# Designing a minibinder against KAD

The target is KAD from Hepatospora eriocheir, or possibly one domain of that protein.

Target sequence: MEAIYFSFIGKPGCGKSTILKQINEEYHVNVIFLGEELRKRKLVNGSDLLSTEKLECILEEMIKGIKQTHADKKEITIIFDGFPRTLSQISGKFPLKSTFVINIDENVAKERINNRKGNRNDDKDNKVIEERFKKFFKETQPAIENLKSLDLVIEIDGNKSKEEVYKKVKDVIEEKKYFKKKI

Starting minibinder sequence: LEEELKREMRDFIADLRDDGDDLDDDEIDQRRAKFIRKINKRVLRRGKREGNEERARNIVFRALRRLRRLLKRYRRRNGGDDDDDDDDDDDVDW

The site includes the target's helical residues E53, E56, L87, S88, K138, N146, S149 and L150, along with loop residues I90 to G92, D151 and L152. The 94-residue binder meets it mainly through helices 2 and 3.

All structures and outcomes here come from computation, not from experiment. Each round tests mutations in the binder against the baseline, the best design so far.

## Round 1: F61L

Q: What is the expected affinity change for F61L?

A: A decrease, so the baseline stays. In helix 3, F61 rests against the target's I90, G92 and L150. With leucine, no reliable binding pose emerges. The smaller side chain may be unable to span this largely nonpolar patch.

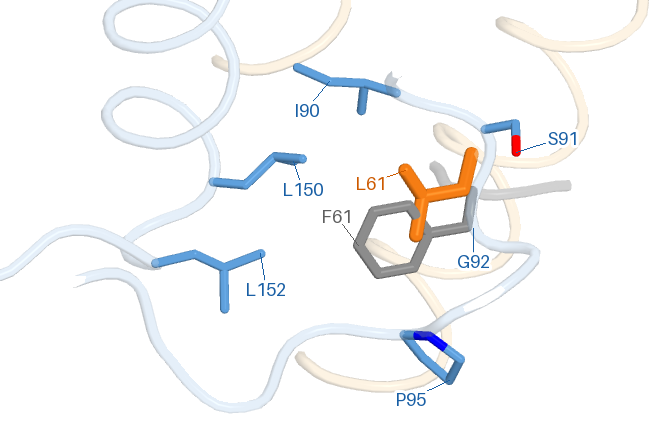
F61L near the target's I90, G92 and L150, with the old side chain gray, the new one orange and target residues blue. Here and below, any dashes link polar atoms that lie close in one sampled model; the discussion ignores those that don't recur across predictions.

## Round 2: R37V

Q: If R37V were made, would predicted binding suffer?

A: No, it would improve, and this variant becomes the baseline. R37 in helix 2 only grazes the target's E145 and S149. Valine packs against E145, the pose shifts, and the binder's K41 settles against the target's S149. A compact side chain may let the helix sit more snugly.

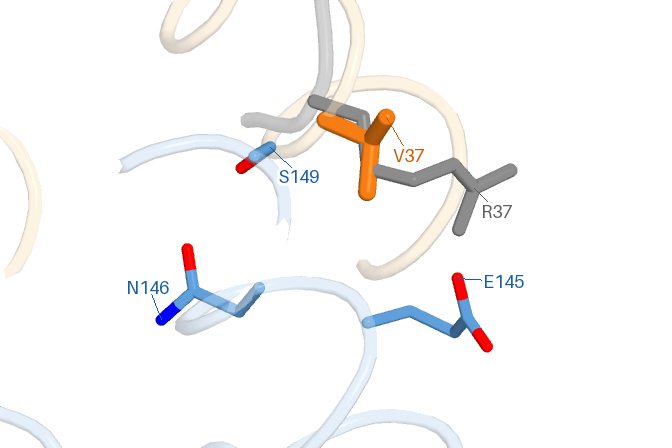
R37V with the target's E145, N146 and S149.

## Round 3: D91N

Q: Is it fair to say that D91N outperforms the baseline in predicted binding?

A: No, performance is on par, and the baseline stays. D91 in helix 4 touches the target's K16 and S17. The pose moves, and the neutral asparagine makes no lasting contact, suggesting that this peripheral interaction contributes little.

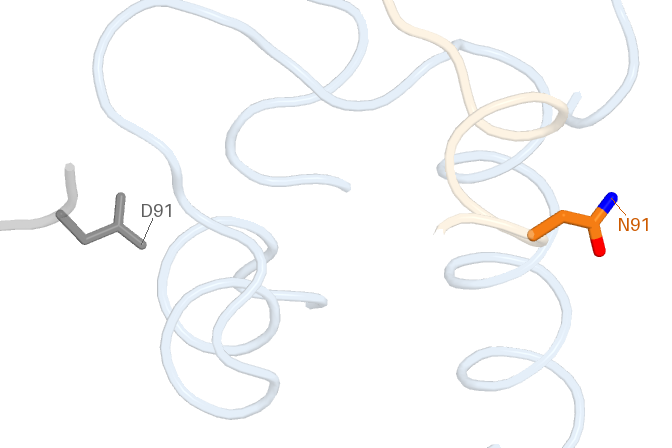
D91N with the old binder laid onto the new pose and no target residue close enough to draw.

## Round 4: R57I

Q: Is the modelled interaction likely to be reinforced by R57I?

A: No, it is likely to be severely undermined, and the mutation is dropped. R57 in helix 3 hydrogen-bonds to the backbone of the target's L150 and lies against L152. The isoleucine variant yields no dependable pose. Its side chain cannot donate a hydrogen bond, which may explain the loss.

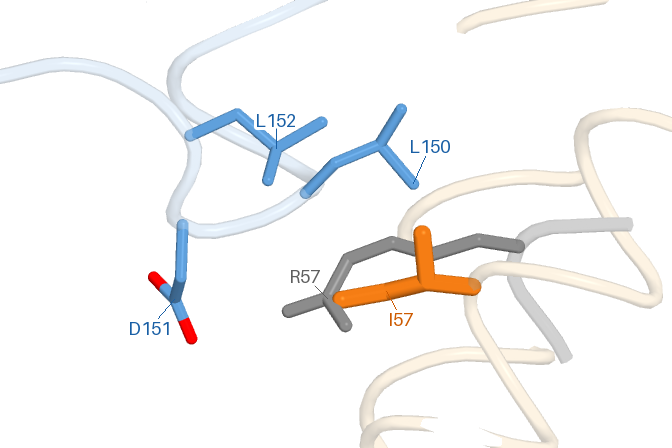
R57I with the target's L150, D151 and L152.

## Round 5: N40S

Q: Quick check: does N40S improve predicted binding?

A: Yes, it goes up, and N40S joins the baseline. N40 in helix 2 hydrogen-bonds to the target's N146 and S149 and packs against L150. Serine gives up the S149 bond but keeps the other contacts. The pose shifts, bringing the binder's L64 onto the target's I90. A closer fit plausibly outweighs the lost bond.

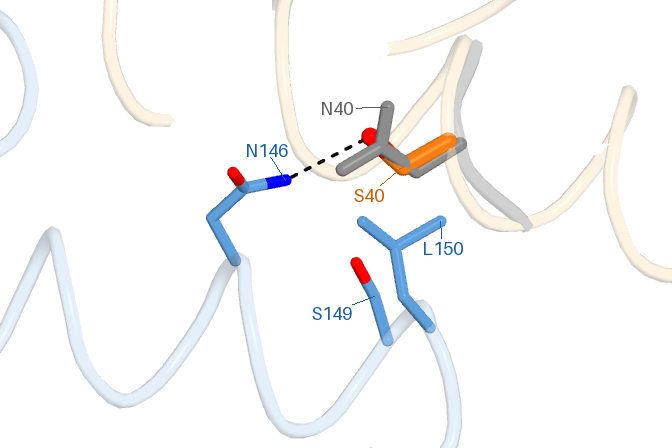
N40S with the target's N146, S149 and L150.

## Round 6: R57E/L64I

Q: How is affinity expected to change with R57E/L64I?

A: It falls steeply, so neither mutation is kept. In the baseline's helix 3, R57 bonds to the target's L150 backbone and touches L150 and L152, while L64 leans on I90. The variant has no convincing pose. Glutamate lacks a side-chain donor and puts negative charge near the target's D151, while isoleucine branches closer to the backbone than leucine. Either change could be responsible.

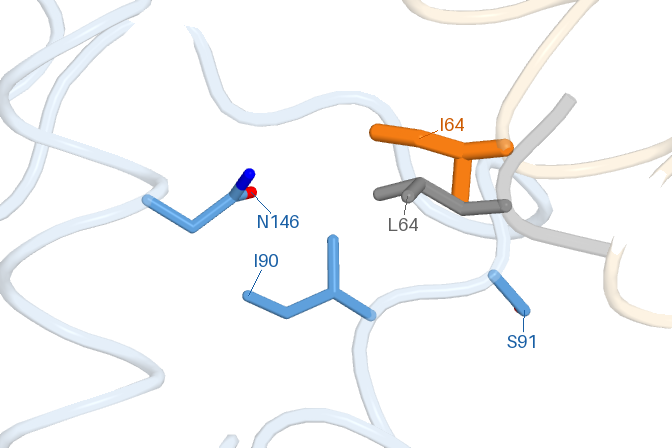
L64I with the target's I90, S91 and N146.

## Round 7: K41S

Q: Would predicted binding suffer under K41S?

A: No, it would hold steady, and the baseline stays. K41 in helix 2 lies against the target's S149, which serine scarcely reaches. The binder's L64 also leaves the target's I90. Neither contact appears essential here.

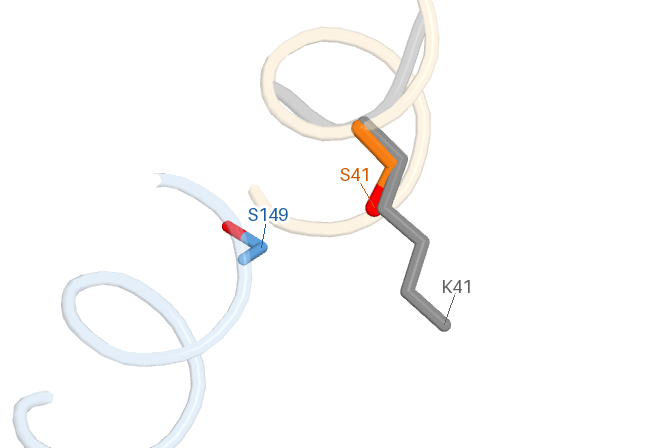
K41S beside the target's S149.

## Round 8: L44A

Q: Is L44A predicted to outperform the baseline?

A: No, it underperforms by a wide margin and is set aside. L44 in helix 2 covers the target's L150 and D151, but alanine reaches only L150. The binder's R32 also loses its hydrogen bond to the target's S88. Leucine's bulk probably matters for burying the surface around the target's L150.

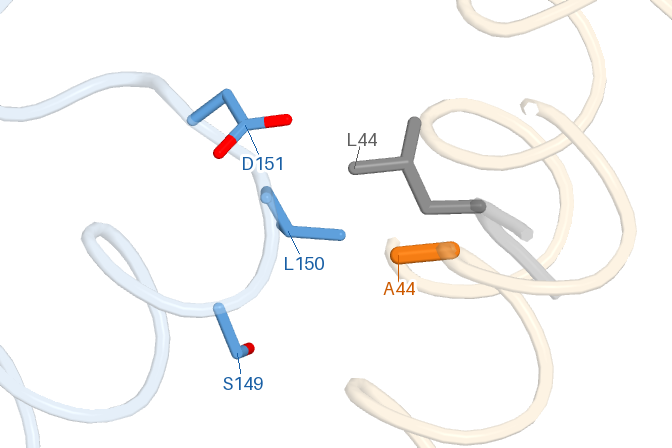
L44A with the target's S149, L150 and D151.

## Round 9: S40L/K72I

Q: Is S40L/K72I likely to reinforce the modelled interaction?

A: No, it is likely to weaken it greatly, so the baseline stays. At position 40, leucine loses serine's hydrogen bond to the target's N146 and hardly meets L150. In helix 3, isoleucine removes K72's salt bridge to the target's E53.

The pose changes too. The binder's D26 loses its salt bridge to the target's K138, and I36 leaves L87. The binder's R32 trades its S88 bond for bonds to the target's L87 and I90 backbones, while D29 meets S88. Both mutations remove polar interactions, so the cost cannot be assigned to one.

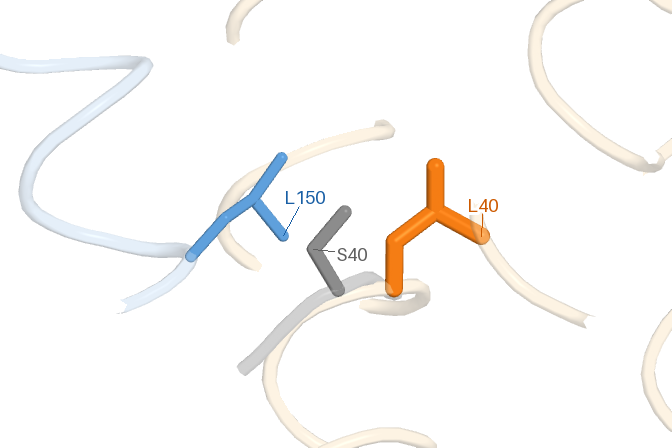
S40L near the target's L150, with the old binder laid onto the new pose.

## Round 10: R65G

Q: Quick check: is R65G predicted to bind better?

A: Yes, binding improves, and R65G is carried forward. R65 in helix 3 packs against the target's S91 and bonds to its backbone, whereas glycine makes only glancing contact. Meanwhile, the binder's F61 exchanges packing on the target's G92 for a backbone-to-backbone hydrogen bond with it, and reaches P95 and L152. Removing the long side chain may give F61 better access to this loop.

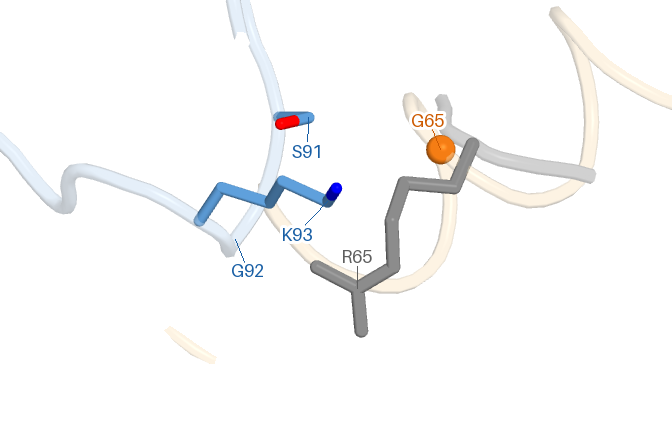
R65G with the target's S91, G92 and K93.

## Round 11: D84N

Q: What affinity change is expected from D84N?

A: None to speak of, and the baseline stays. Position 84 lies in a binder loop, where neither aspartate nor asparagine contacts the target consistently. The pose shifts, but this charge seems to matter little.

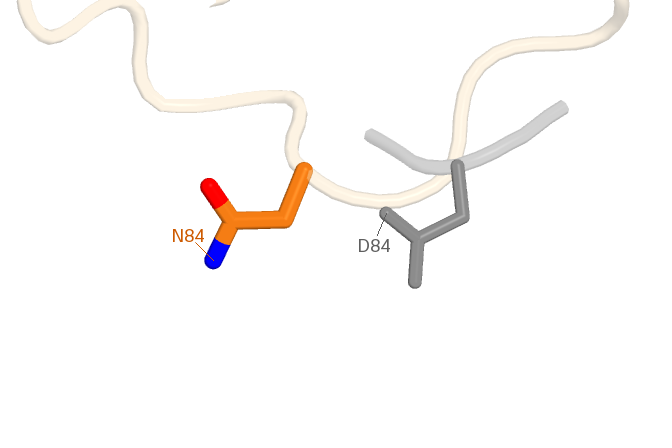
D84N with the old binder laid onto the new pose and no target residue within drawing range.

## Round 12: R10L/R68F

Q: If R10L/R68F were made, would predicted binding suffer?

A: Yes, it would, and both mutations are dropped. Position 10 in helix 1 has no stable target contact before or after. R68 in helix 3 forms a salt bridge with the target's E56, bonds to the S88 backbone and packs against T52 and S88. Phenylalanine offers only packing, on L87 and S88.

As the pose shifts, the binder's R32 and F61 lose their bonds to the target's S88 and G92, respectively. Losing R68's polar contacts is a plausible cause, though it is not tested alone.

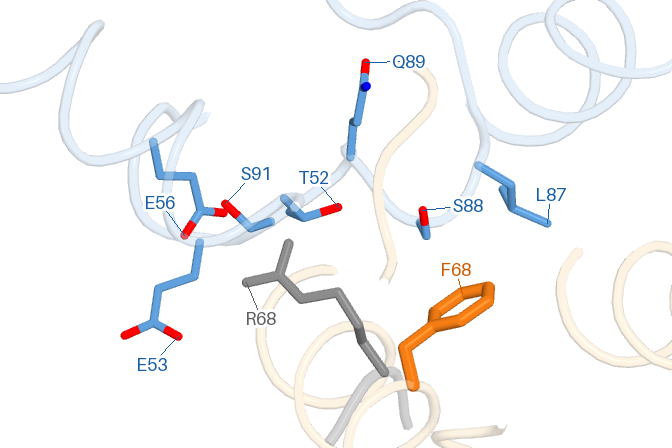
R68F with target residues including T52, E56, L87 and S88.

## Round 13: L64F

Q: Does L64F outperform the baseline in computed binding?

A: No, it underperforms, so leucine stays. L64 touches the target's I90, and phenylalanine reaches both I90 and N146. However, the pose moves and the binder's R32 loses its bond to the target's S88. The ring may fit this space poorly despite the extra contact.

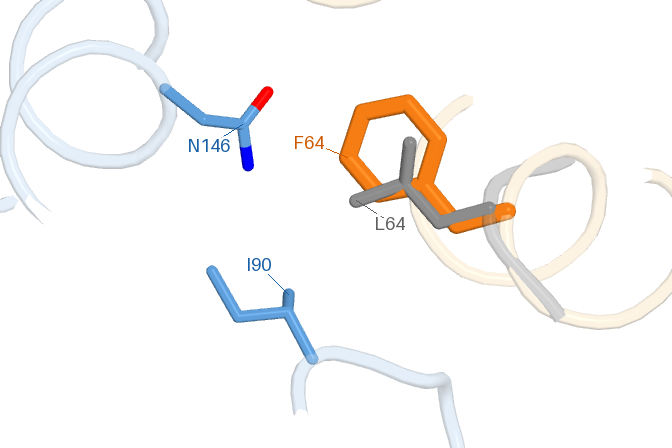
L64F with the target's I90 and N146.

## Round 14: I36A/R57Q

Q: Is the modelled interaction likely to be reinforced by I36A/R57Q?

A: Yes, it is, and the pair enters the baseline. I36 in helix 2 packs against the target's L87 and N146. Alanine still touches L87, and its backbone hydrogen-bonds to N146. Q57 preserves arginine's bond to the target's L150 backbone and its packing on L150 and L152.

The binder's F61 extends to the target's L96 and L147. Its R32 loses the bond to the target's S88, so that bond seems dispensable. Smaller side chains may allow closer seating, but neither mutation can be credited alone.

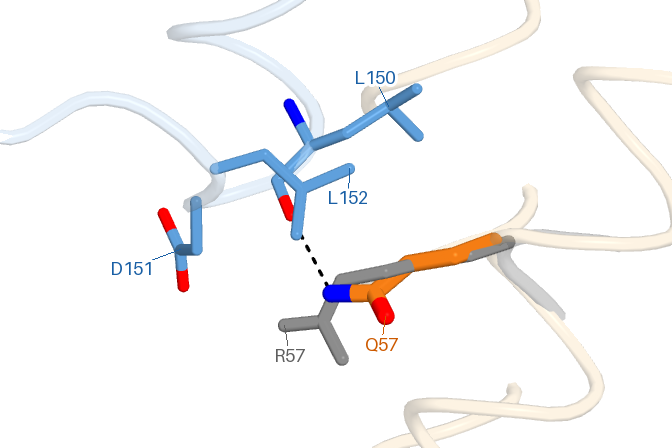
R57Q with the target's L150, D151 and L152.

## Round 15: F61Y

Q: Quick check: does F61Y improve predicted binding?

A: No, it gets worse, so phenylalanine stays. F61 nestles among the target's I90, S91, P95, L96, L147, L150 and L152. Tyrosine keeps the backbone bond to G92 and adds a hydrogen bond to the L96 backbone, but loses L147 and L150. Accommodating the hydroxyl may draw the ring away from those leucines.

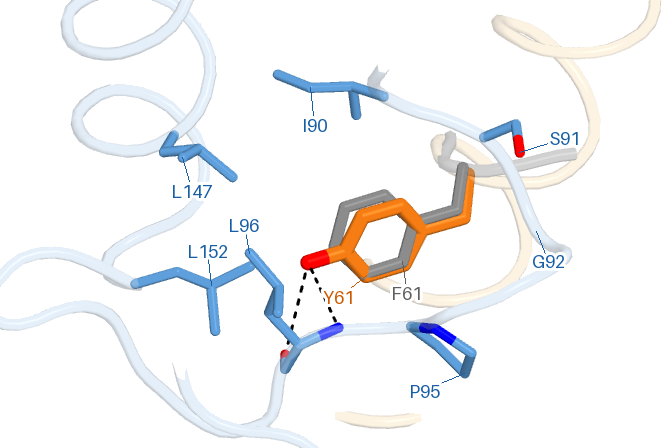
F61Y with target residues including I90, P95, L96, L147 and L152.

## The final design

The best design comes from round 14 and carries I36A/R37V/N40S/R57Q/R65G. It is predicted to bind far better than the start, with a confidently modelled interface.

Final sequence: LEEELKREMRDFIADLRDDGDDLDDDEIDQRRAKFAVKISKRVLRRGKREGNEERAQNIVFRALGRLRRLLKRYRRRNGGDDDDDDDDDDDVDW

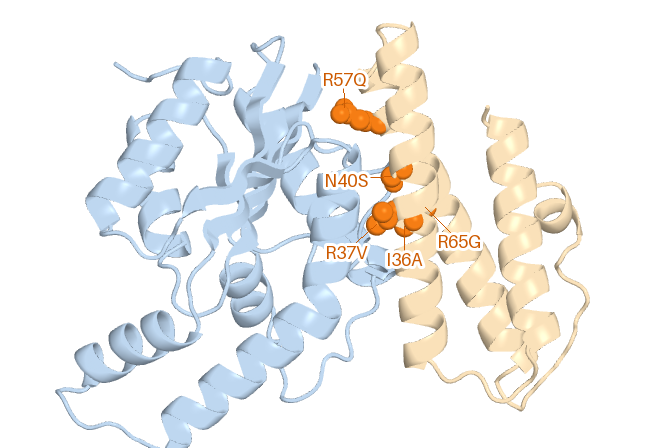
The final complex, with the target pale blue, the binder pale orange and side chains that differ from the start as orange spheres.

## What this target wants

The predictions favor a hydrophobic core around the target's I90 and L150. At binder position 61, phenylalanine beats both leucine and tyrosine. Leucine is preferred over alanine at 44 and over phenylalanine at 64.

Around that core, the predictions favor compact binder residues: valine at 37, a small polar serine at 40 and glycine at 65. Alanine at 36 also fits, although it is tested only alongside Q57.

Binder position 57 appears to need a donor for the target's L150 backbone, so keep glutamine or arginine and avoid isoleucine or glutamate. Paired mutations tentatively support keeping the binder's R68 and K72 opposite the target's E56 and E53, and avoiding leucine at 40. The changes tried at binder positions 41, 84 and 91 make little predicted difference.